This site asks an antibody to satisfy two kinds of chemistry at once. Exposed tyrosines and small nonpolar side chains need covering, yet among them lie charged groups and backbone amides that need polar partners once water is displaced. The target is the transcription regulator of a multidrug-efflux transporter from Lactiplantibacillus plantarum, possibly just one domain of it. Every structure and ranking here comes from computational prediction, not from experiment.

Target sequence: MTTDFSIGQLAQLFDIPVATLRYYDEIGLLTPARVNPHSHYRYYGTPQFERLSTIKYLRALGLPLATIADFLRPVNCPS

Starting Fv: VH: QVQLQQWGAGLLKPSETLSLTCGVYGESSSEFEWSWVRQPPGKRLEWIGEIDDTGYTYYHPSLKSRVTISLDMSKNQFSLNLTSVTAADTAVYFCARLPDYRSPGDYPWGQGTLVTVSS VL: DIQMTQSPSFVSASVGDRVTITCRASQGDLIVIAWYQQKPGKAPKLVIYATSKLQSGVPSRFSGSGSGTEFTLTISSLQPEDFATYYCQHAIDTVSFGQGTKLEIK

Predicted starting complex, target first:
Amino acid sequence: MTTDFSIGQLAQLFDIPVATLRYYDEIGLLTPARVNPHSHYRYYGTPQFERLSTIKYLRALGLPLATIADFLRPVNCPS
Amino acid sequence: QVQLQQWGAGLLKPSETLSLTCGVYGESSSEFEWSWVRQPPGKRLEWIGEIDDTGYTYYHPSLKSRVTISLDMSKNQFSLNLTSVTAADTAVYFCARLPDYRSPGDYPWGQGTLVTVSS
Amino acid sequence: DIQMTQSPSFVSASVGDRVTITCRASQGDLIVIAWYQQKPGKAPKLVIYATSKLQSGVPSRFSGSGSGTEFTLTISSLQPEDFATYYCQHAIDTVSFGQGTKLEIK
Repeated sequence: MTTDFSIGQLAQLFDIPVATLRYYDEIGLLTPARVNPHSHYRYYGTPQFERLSTIKYLRALGLPLATIADFLRPVNCPS
Repeated sequence: QVQLQQWGAGLLKPSETLSLTCGVYGESSSEFEWSWVRQPPGKRLEWIGEIDDTGYTYYHPSLKSRVTISLDMSKNQFSLNLTSVTAADTAVYFCARLPDYRSPGDYPWGQGTLVTVSS
Repeated sequence: DIQMTQSPSFVSASVGDRVTITCRASQGDLIVIAWYQQKPGKAPKLVIYATSKLQSGVPSRFSGSGSGTEFTLTISSLQPEDFATYYCQHAIDTVSFGQGTKLEIK
């Protein structure tokens, strides 16, 4: 089981505002691995670090968020 | 319900340090972020920065060299220090919780403190 | 940085009127905003979050919409208590507010 990182700890680690991480959750670009059902506080796991690093990099290149979301969309799997 | 009440000195001379405290009352939990926001007379709201329950801070880049936000968990309080004030720092200062779509509860603001920097 | 510009700067309207206030972002996509109401001498009060979701305790005559870079707050039938200044807010990279729209009684 990976160690949970609070949204504040993740923000500190990646030098990204907490408000930006909430916004990524709101638009579905990066959603937390766990949400406390009582406080609604967001927690993230280490498997998400590569995705967040990629978002940060592509934003620094100036790509639109819709383009970044499309680039990171999982390949559709037949069900 | 969470309520915020704030206090601190409202009249400063240039070069002094602005110091405000915000008390958090009610059903607060340790999993929230708190912000300071200011409003110069007749102008728009300006976000200053935030602090979370672990002590992590993030400040607006234009203010970060002069701003310190601190948390006292034992008193359930957080504070704002802004050094080297000038007349441009004259504003009403608010502590606040800013909106989060996952938590449709209250987003309280403090009552506001007018800080005037005299010449 | 994304700047928020509101229009109009003020609105003069009568009780019962339908009022629409616009907030435009200088750049970006997938922008999500909040709307606040502020009365003189008081702290701002959240009205709309997540662009279109009504905050608890806010009358249903308030609604929000928009996408891309242009967003609106609509009051469907203006009441006396609605005369205030309204601000939009985003929080993509920093928290930023529009310059405000003052809604006055005609």

HC and LC mark the antibody's heavy and light chains, each numbered sequentially. Every mutant is built on and compared with the reference, the best design so far.

## HC D52S

HC D52S, in CDR-H2, is predicted to improve binding and becomes the reference. The aspartate only grazes target G8, Q9 and Y41, and the serine is similarly peripheral. Removing an unpaired charge may help nearby HC E50, which gains contact with target P17 and a hydrogen bond to the A19 backbone.

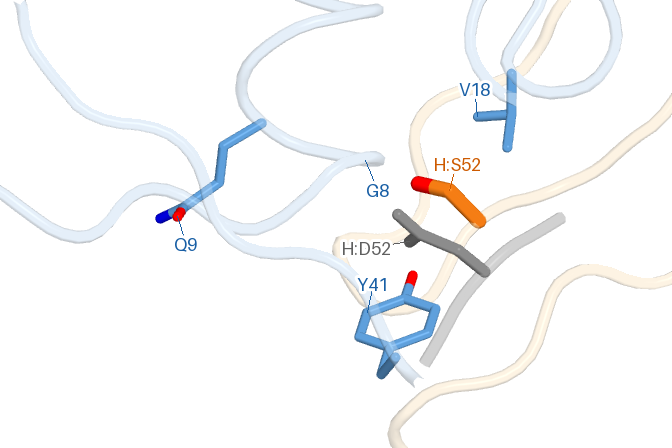
HC D52S beside target G8, Q9, V18 and Y41, with the old side chain gray, the new one orange and the target blue. Here and below, any dashes link polar atoms that lie close in one sampled model; some don't hold up in repeat predictions, and the text doesn't count them.

## LC I31P

LC I31P, in CDR-L1, ranks lower and is dropped. The isoleucine's backbone hydrogen-bonds to target Y23, whereas proline, which has no amide hydrogen, merely brushes it. The salt bridge from LC D29 to target R59 also goes, suggesting that this loop accommodates proline poorly.

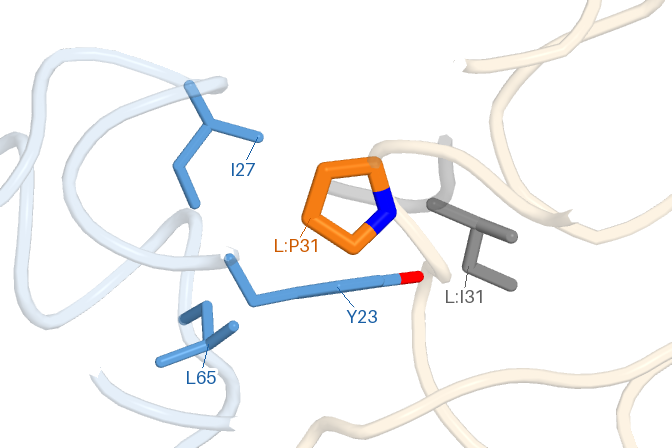
LC I31P with target Y23, I27 and L65.

## HC L98I and P104D, LC I92P and D93L

Combining HC L98I and P104D in CDR-H3 with LC I92P and D93L in CDR-L3 underperforms in silico, so the reference stays. LC L93 lies against target T20 and Y24 but gives up the salt bridge to R59. LC P92 loses target L65, HC D104 loses target H40, and HC I98 has no consistent partner. The antibody also moves, and no single edit can be blamed.

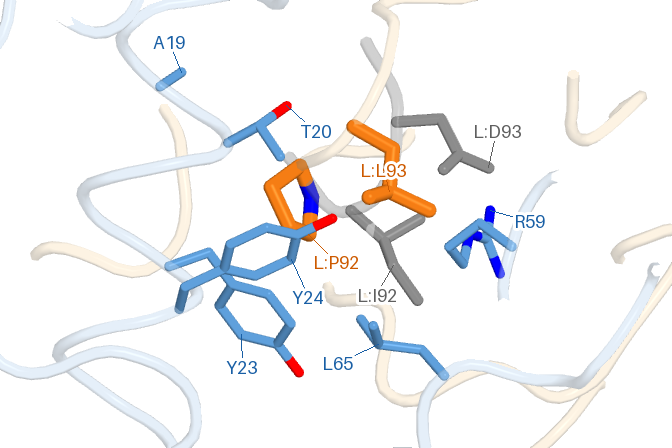
LC D93L and I92P with target A19, T20, Y23, Y24, R59 and L65.

## HC E31R, D53K, Y58F and L98V

Together, HC E31R, D53K, Y58F and L98V leave the ranking essentially unchanged and are not kept. In CDR-H1, HC R31 forfeits hydrogen bonds to target S39 and Y43. In CDR-H2, HC K53 still touches target Y41 without the hydrogen bond, and HC F58 retains only target P17. HC V98 remains marginal. A new salt bridge from HC E50 to target R22 may offset these losses.

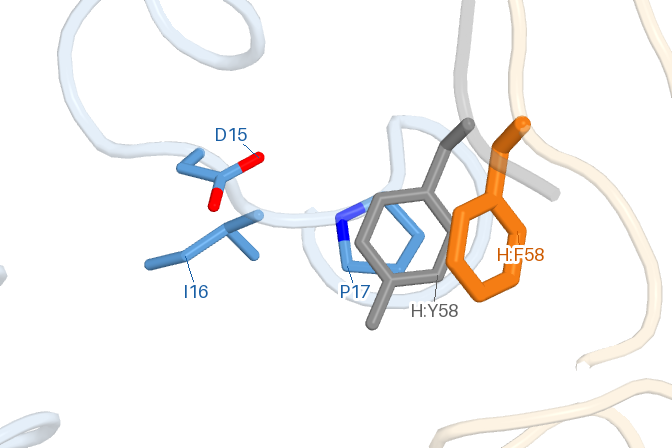
HC Y58F with target D15, I16 and P17.

## HC S30G

HC S30G, in CDR-H1, outperforms the reference in silico and replaces it. Serine has no consistent partner, and glycine only skims target S39 and Y41. The larger change is next door, where HC E31 leaves target S39, contacts I7 and forms a salt bridge with R22. Glycine's backbone freedom plausibly permits this rearrangement.

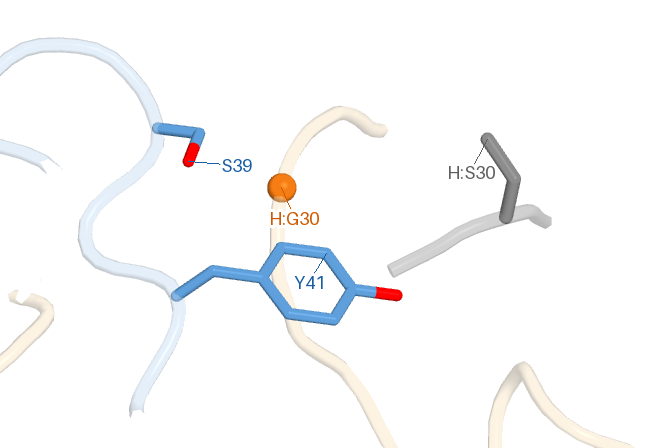
HC S30G near target S39 and Y41, with the old binder laid onto the new pose.

## HC E50I

HC E50I, in CDR-H2, is predicted to impair binding severely and is discarded. The glutamate rests against target P17 and V18 and hydrogen-bonds to the backbone of V18 and A19. Isoleucine cannot accept those bonds, which probably matters, although the mutant yields no reliable complex to inspect.

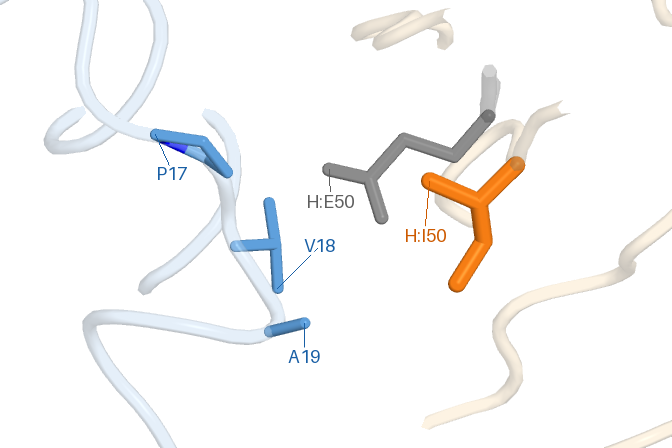
HC E50I with target P17, V18 and A19.

## HC Y58K

HC Y58K ranks far lower and is set aside. Tyrosine covers the target's D15–I16–P17 loop. Lysine keeps P17 and gains a salt bridge and hydrogen bond to D15, but loses I16, while HC W47 also leaves target P17. An exposed ion pair seems a poor substitute for broad nonpolar contact.

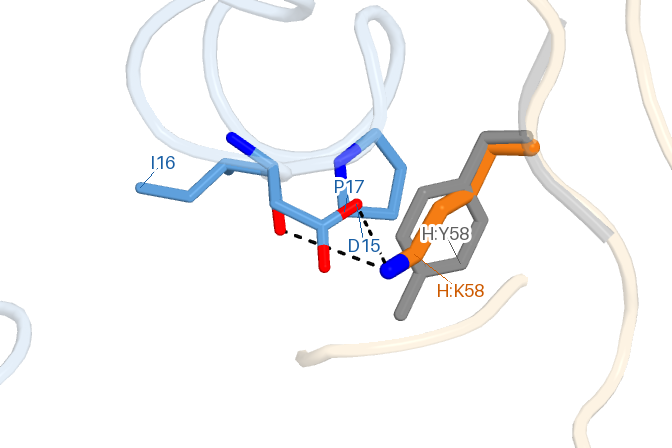
HC Y58K with target D15, I16 and P17.

## LC A50N

With LC A50N, in CDR-L2, predicted binding is about the same, and alanine stays. Asparagine makes fuller contact with target E26 but adds no hydrogen bond, while LC A91 loses contact with target A19.

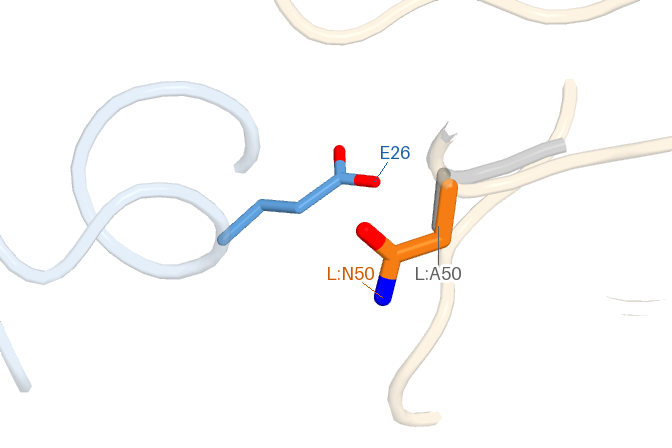
LC A50N with target E26.

## LC V32M

LC V32M, in CDR-L1, underperforms badly in silico and is rejected. Both residues hydrogen-bond to target Y23 through their backbone and contact Y23 and E26, but only valine touches I27. HC W47 and E50 also lose contacts around target P17–A19, so the longer side chain may disturb the seating of the whole Fv.

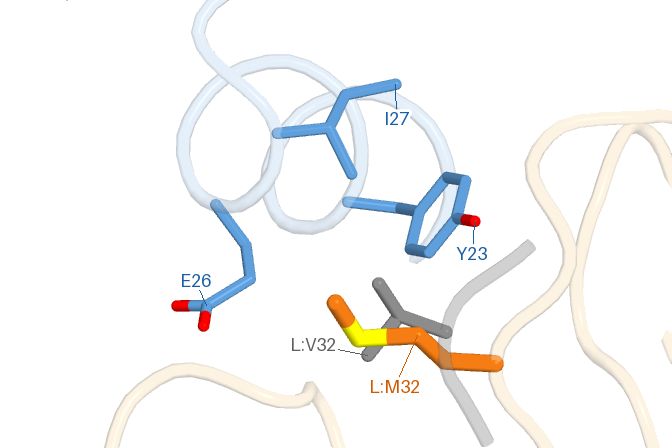
LC V32M with target Y23, E26 and I27.

## LC D29G, I31P, A91S and T94N

LC D29G, I31P, A91S and T94N jointly rank higher, and all are carried forward as the antibody settles into a different position. LC G29 trades the aspartate's salt bridge to target R59 and contacts with P64–A66 for a backbone hydrogen bond to R59. LC P31 now rests against target Y23. In CDR-L3, S91 keeps the backbone bond to target T20, and N94 stays peripheral. The HC G30 and E31 backbones gain bonds to target Y41 and R22, respectively.

Proline ranked lower on its own earlier, so context appears to matter. The nearby glycine may accommodate it, but the credit belongs to the set.

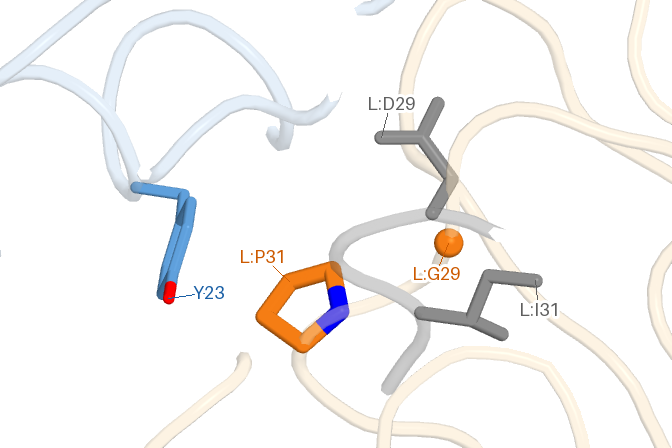
LC D29G and I31P with target Y23, the old binder laid onto the new pose.

## HC Y58T

For HC Y58T, the ranking falls steeply, and tyrosine is retained. Threonine touches target P17 but loses D15 and I16, probably because it is too short to span the loop.

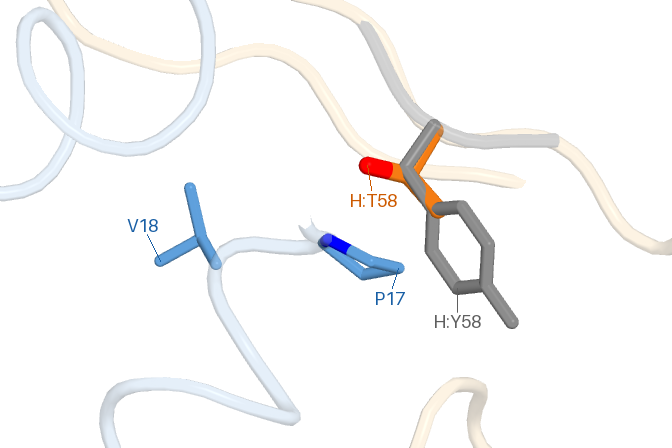
HC Y58T with target P17 and V18, the old binder laid onto the new pose.

## LC S91R

LC S91R is predicted to impair binding and is not adopted. Arginine contacts target A19 but loses the backbone bond to T20 and brings positive charge close to R22. Bulk and repulsion could both contribute, and HC G30, E31 and E50 lose hydrogen bonds too.

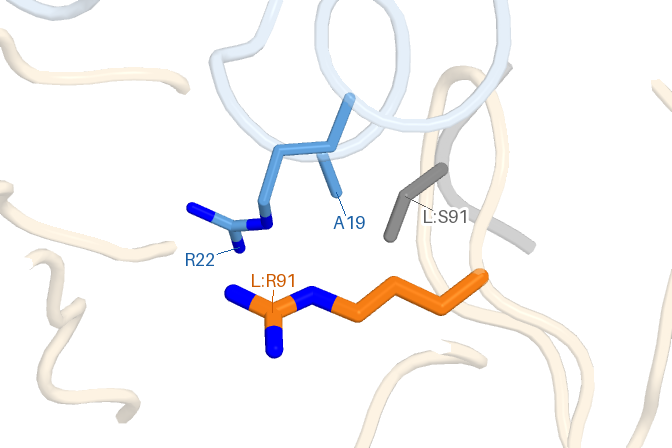
LC S91R with target A19 and R22.

## LC P31S

LC P31S ranks much lower, so proline stays. Serine offers target Y23 a backbone hydrogen bond in place of the ring's contact, but the antibody moves and HC G30 and E31 lose their backbone bonds. In this version of the loop, proline's rigidity or nonpolar surface seems worth more than that bond.

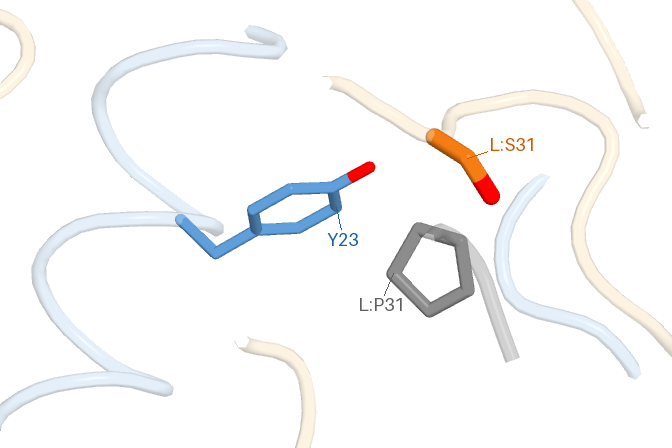
LC P31S with target Y23.

## HC Y56D

HC Y56D, in CDR-H2, is predicted to impair binding greatly and is dropped. Tyrosine lies along the target helix at G8, Q9 and Q12, hydrogen-bonding to Q9. Aspartate loses Q9, and HC T57 loses a bond to target Q12. The surface exposed by the target's glycine probably suits a flat ring better than a short, charged group.

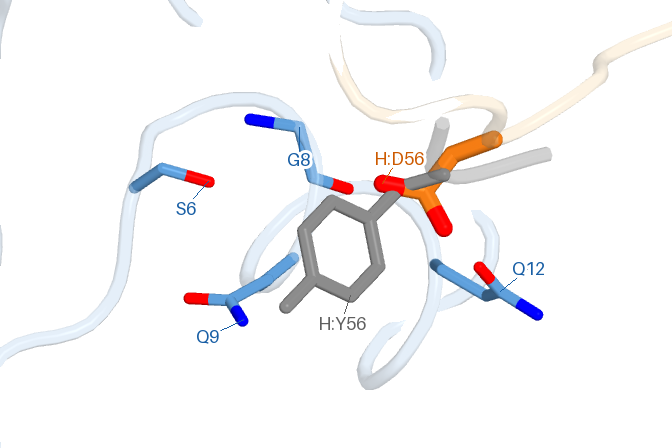
HC Y56D with target S6, G8, Q9 and Q12.

## LC S91G

LC S91G underperforms by a wide margin in silico, leaving the reference in place. Glycine loses the bond to target T20 and scarcely reaches A19. Alanine and serine both make that bond through their backbone, so a small side chain may hold the loop in shape where glycine is too flexible and arginine too large.

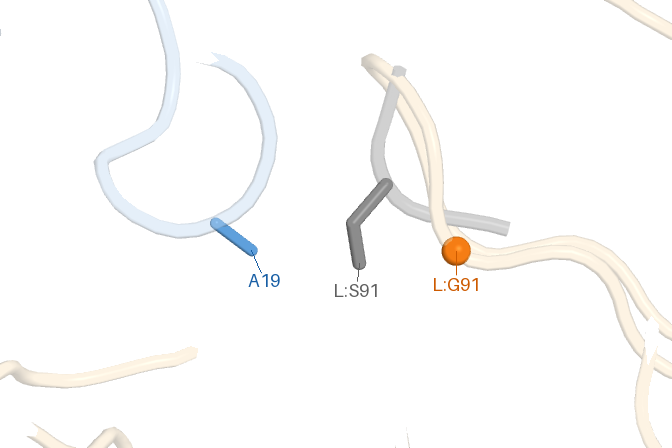
LC S91G with target A19.

## HC Y58M

HC Y58M ranks level with the reference and is not carried forward. Methionine covers target D15, I16 and P17 as tyrosine does. Set beside lysine and threonine, this suggests that the position needs reach and uncharged surface, with the aromatic ring optional.

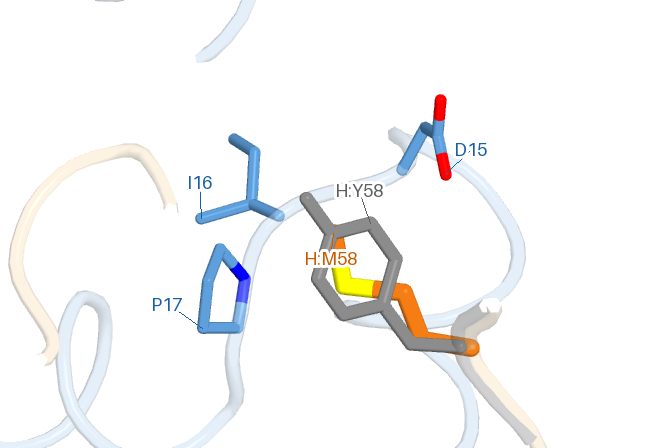
HC Y58M with target D15, I16 and P17.

## HC D53N, T54I, Y56L and Y58G

The CDR-H2 combination HC D53N, T54I, Y56L and Y58G ranks far lower and is discarded. No dependable complex emerges. The edits replace the aspartate bonded to target Y41, a peripheral threonine and both tyrosines. Losing the tyrosines is a plausible cause given the single mutants, but the effects cannot be separated.

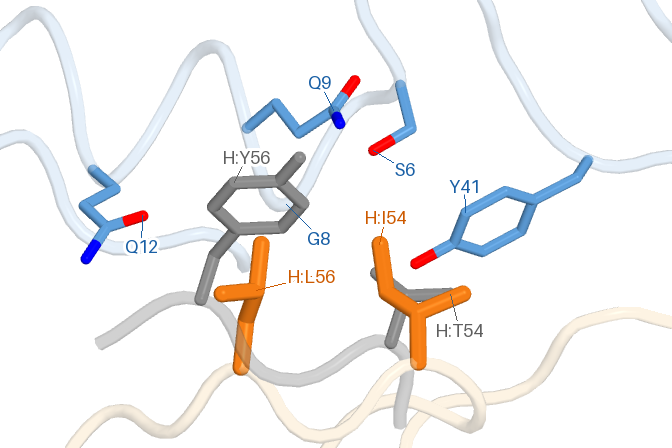
HC Y56L and T54I with target S6, G8, Q9, Q12 and Y41.

## What the target asks of a binder

The best design carries HC S30G and D52S with LC D29G, I31P, A91S and T94N. It ranks far higher than the start, and its interface is modelled with confidence.

Final Fv: VH: QVQLQQWGAGLLKPSETLSLTCGVYGESSGEFEWSWVRQPPGKRLEWIGEISDTGYTYYHPSLKSRVTISLDMSKNQFSLNLTSVTAADTAVYFCARLPDYRSPGDYPWGQGTLVTVSS VL: DIQMTQSPSFVSASVGDRVTITCRASQGGLPVIAWYQQKPGKAPKLVIYATSKLQSGVPSRFSGSGSGTEFTLTISSLQPEDFATYYCQHSIDNVSFGQGTKLEIK

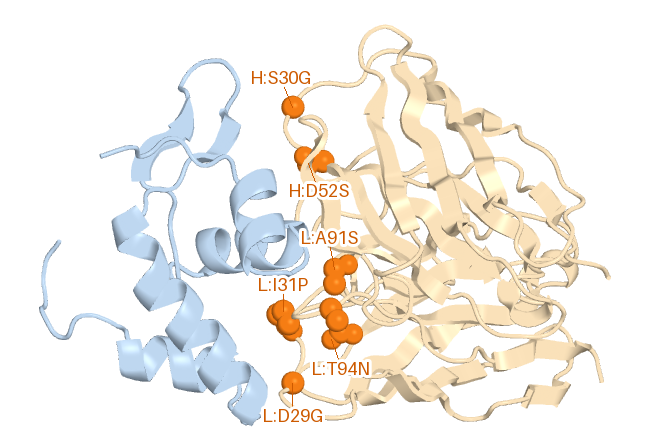
The final complex, with the target pale blue, the binder pale orange and side chains that differ from the start as orange spheres.

The predictions favor broad, uncharged side chains in CDR-H2: tyrosine at HC 56 against target G8, Q9 and Q12, and tyrosine or methionine at HC 58 across target D15–P17. They also favor glutamate at HC 50, facing the target V18 backbone, and glycine at HC 30. Acidic HC E31 and E33 pair with target R22, and LC D93 with target R59, though none is tested alone.

Around target T20 and Y23, the preference is for compact residues: valine at LC 32, a small side chain at LC 91, and proline at LC 31 when accompanied by the other LC edits. The models argue against short or charged replacements for the CDR-H2 tyrosines, isoleucine at HC 50, methionine at LC 32, and either glycine or arginine at LC 91.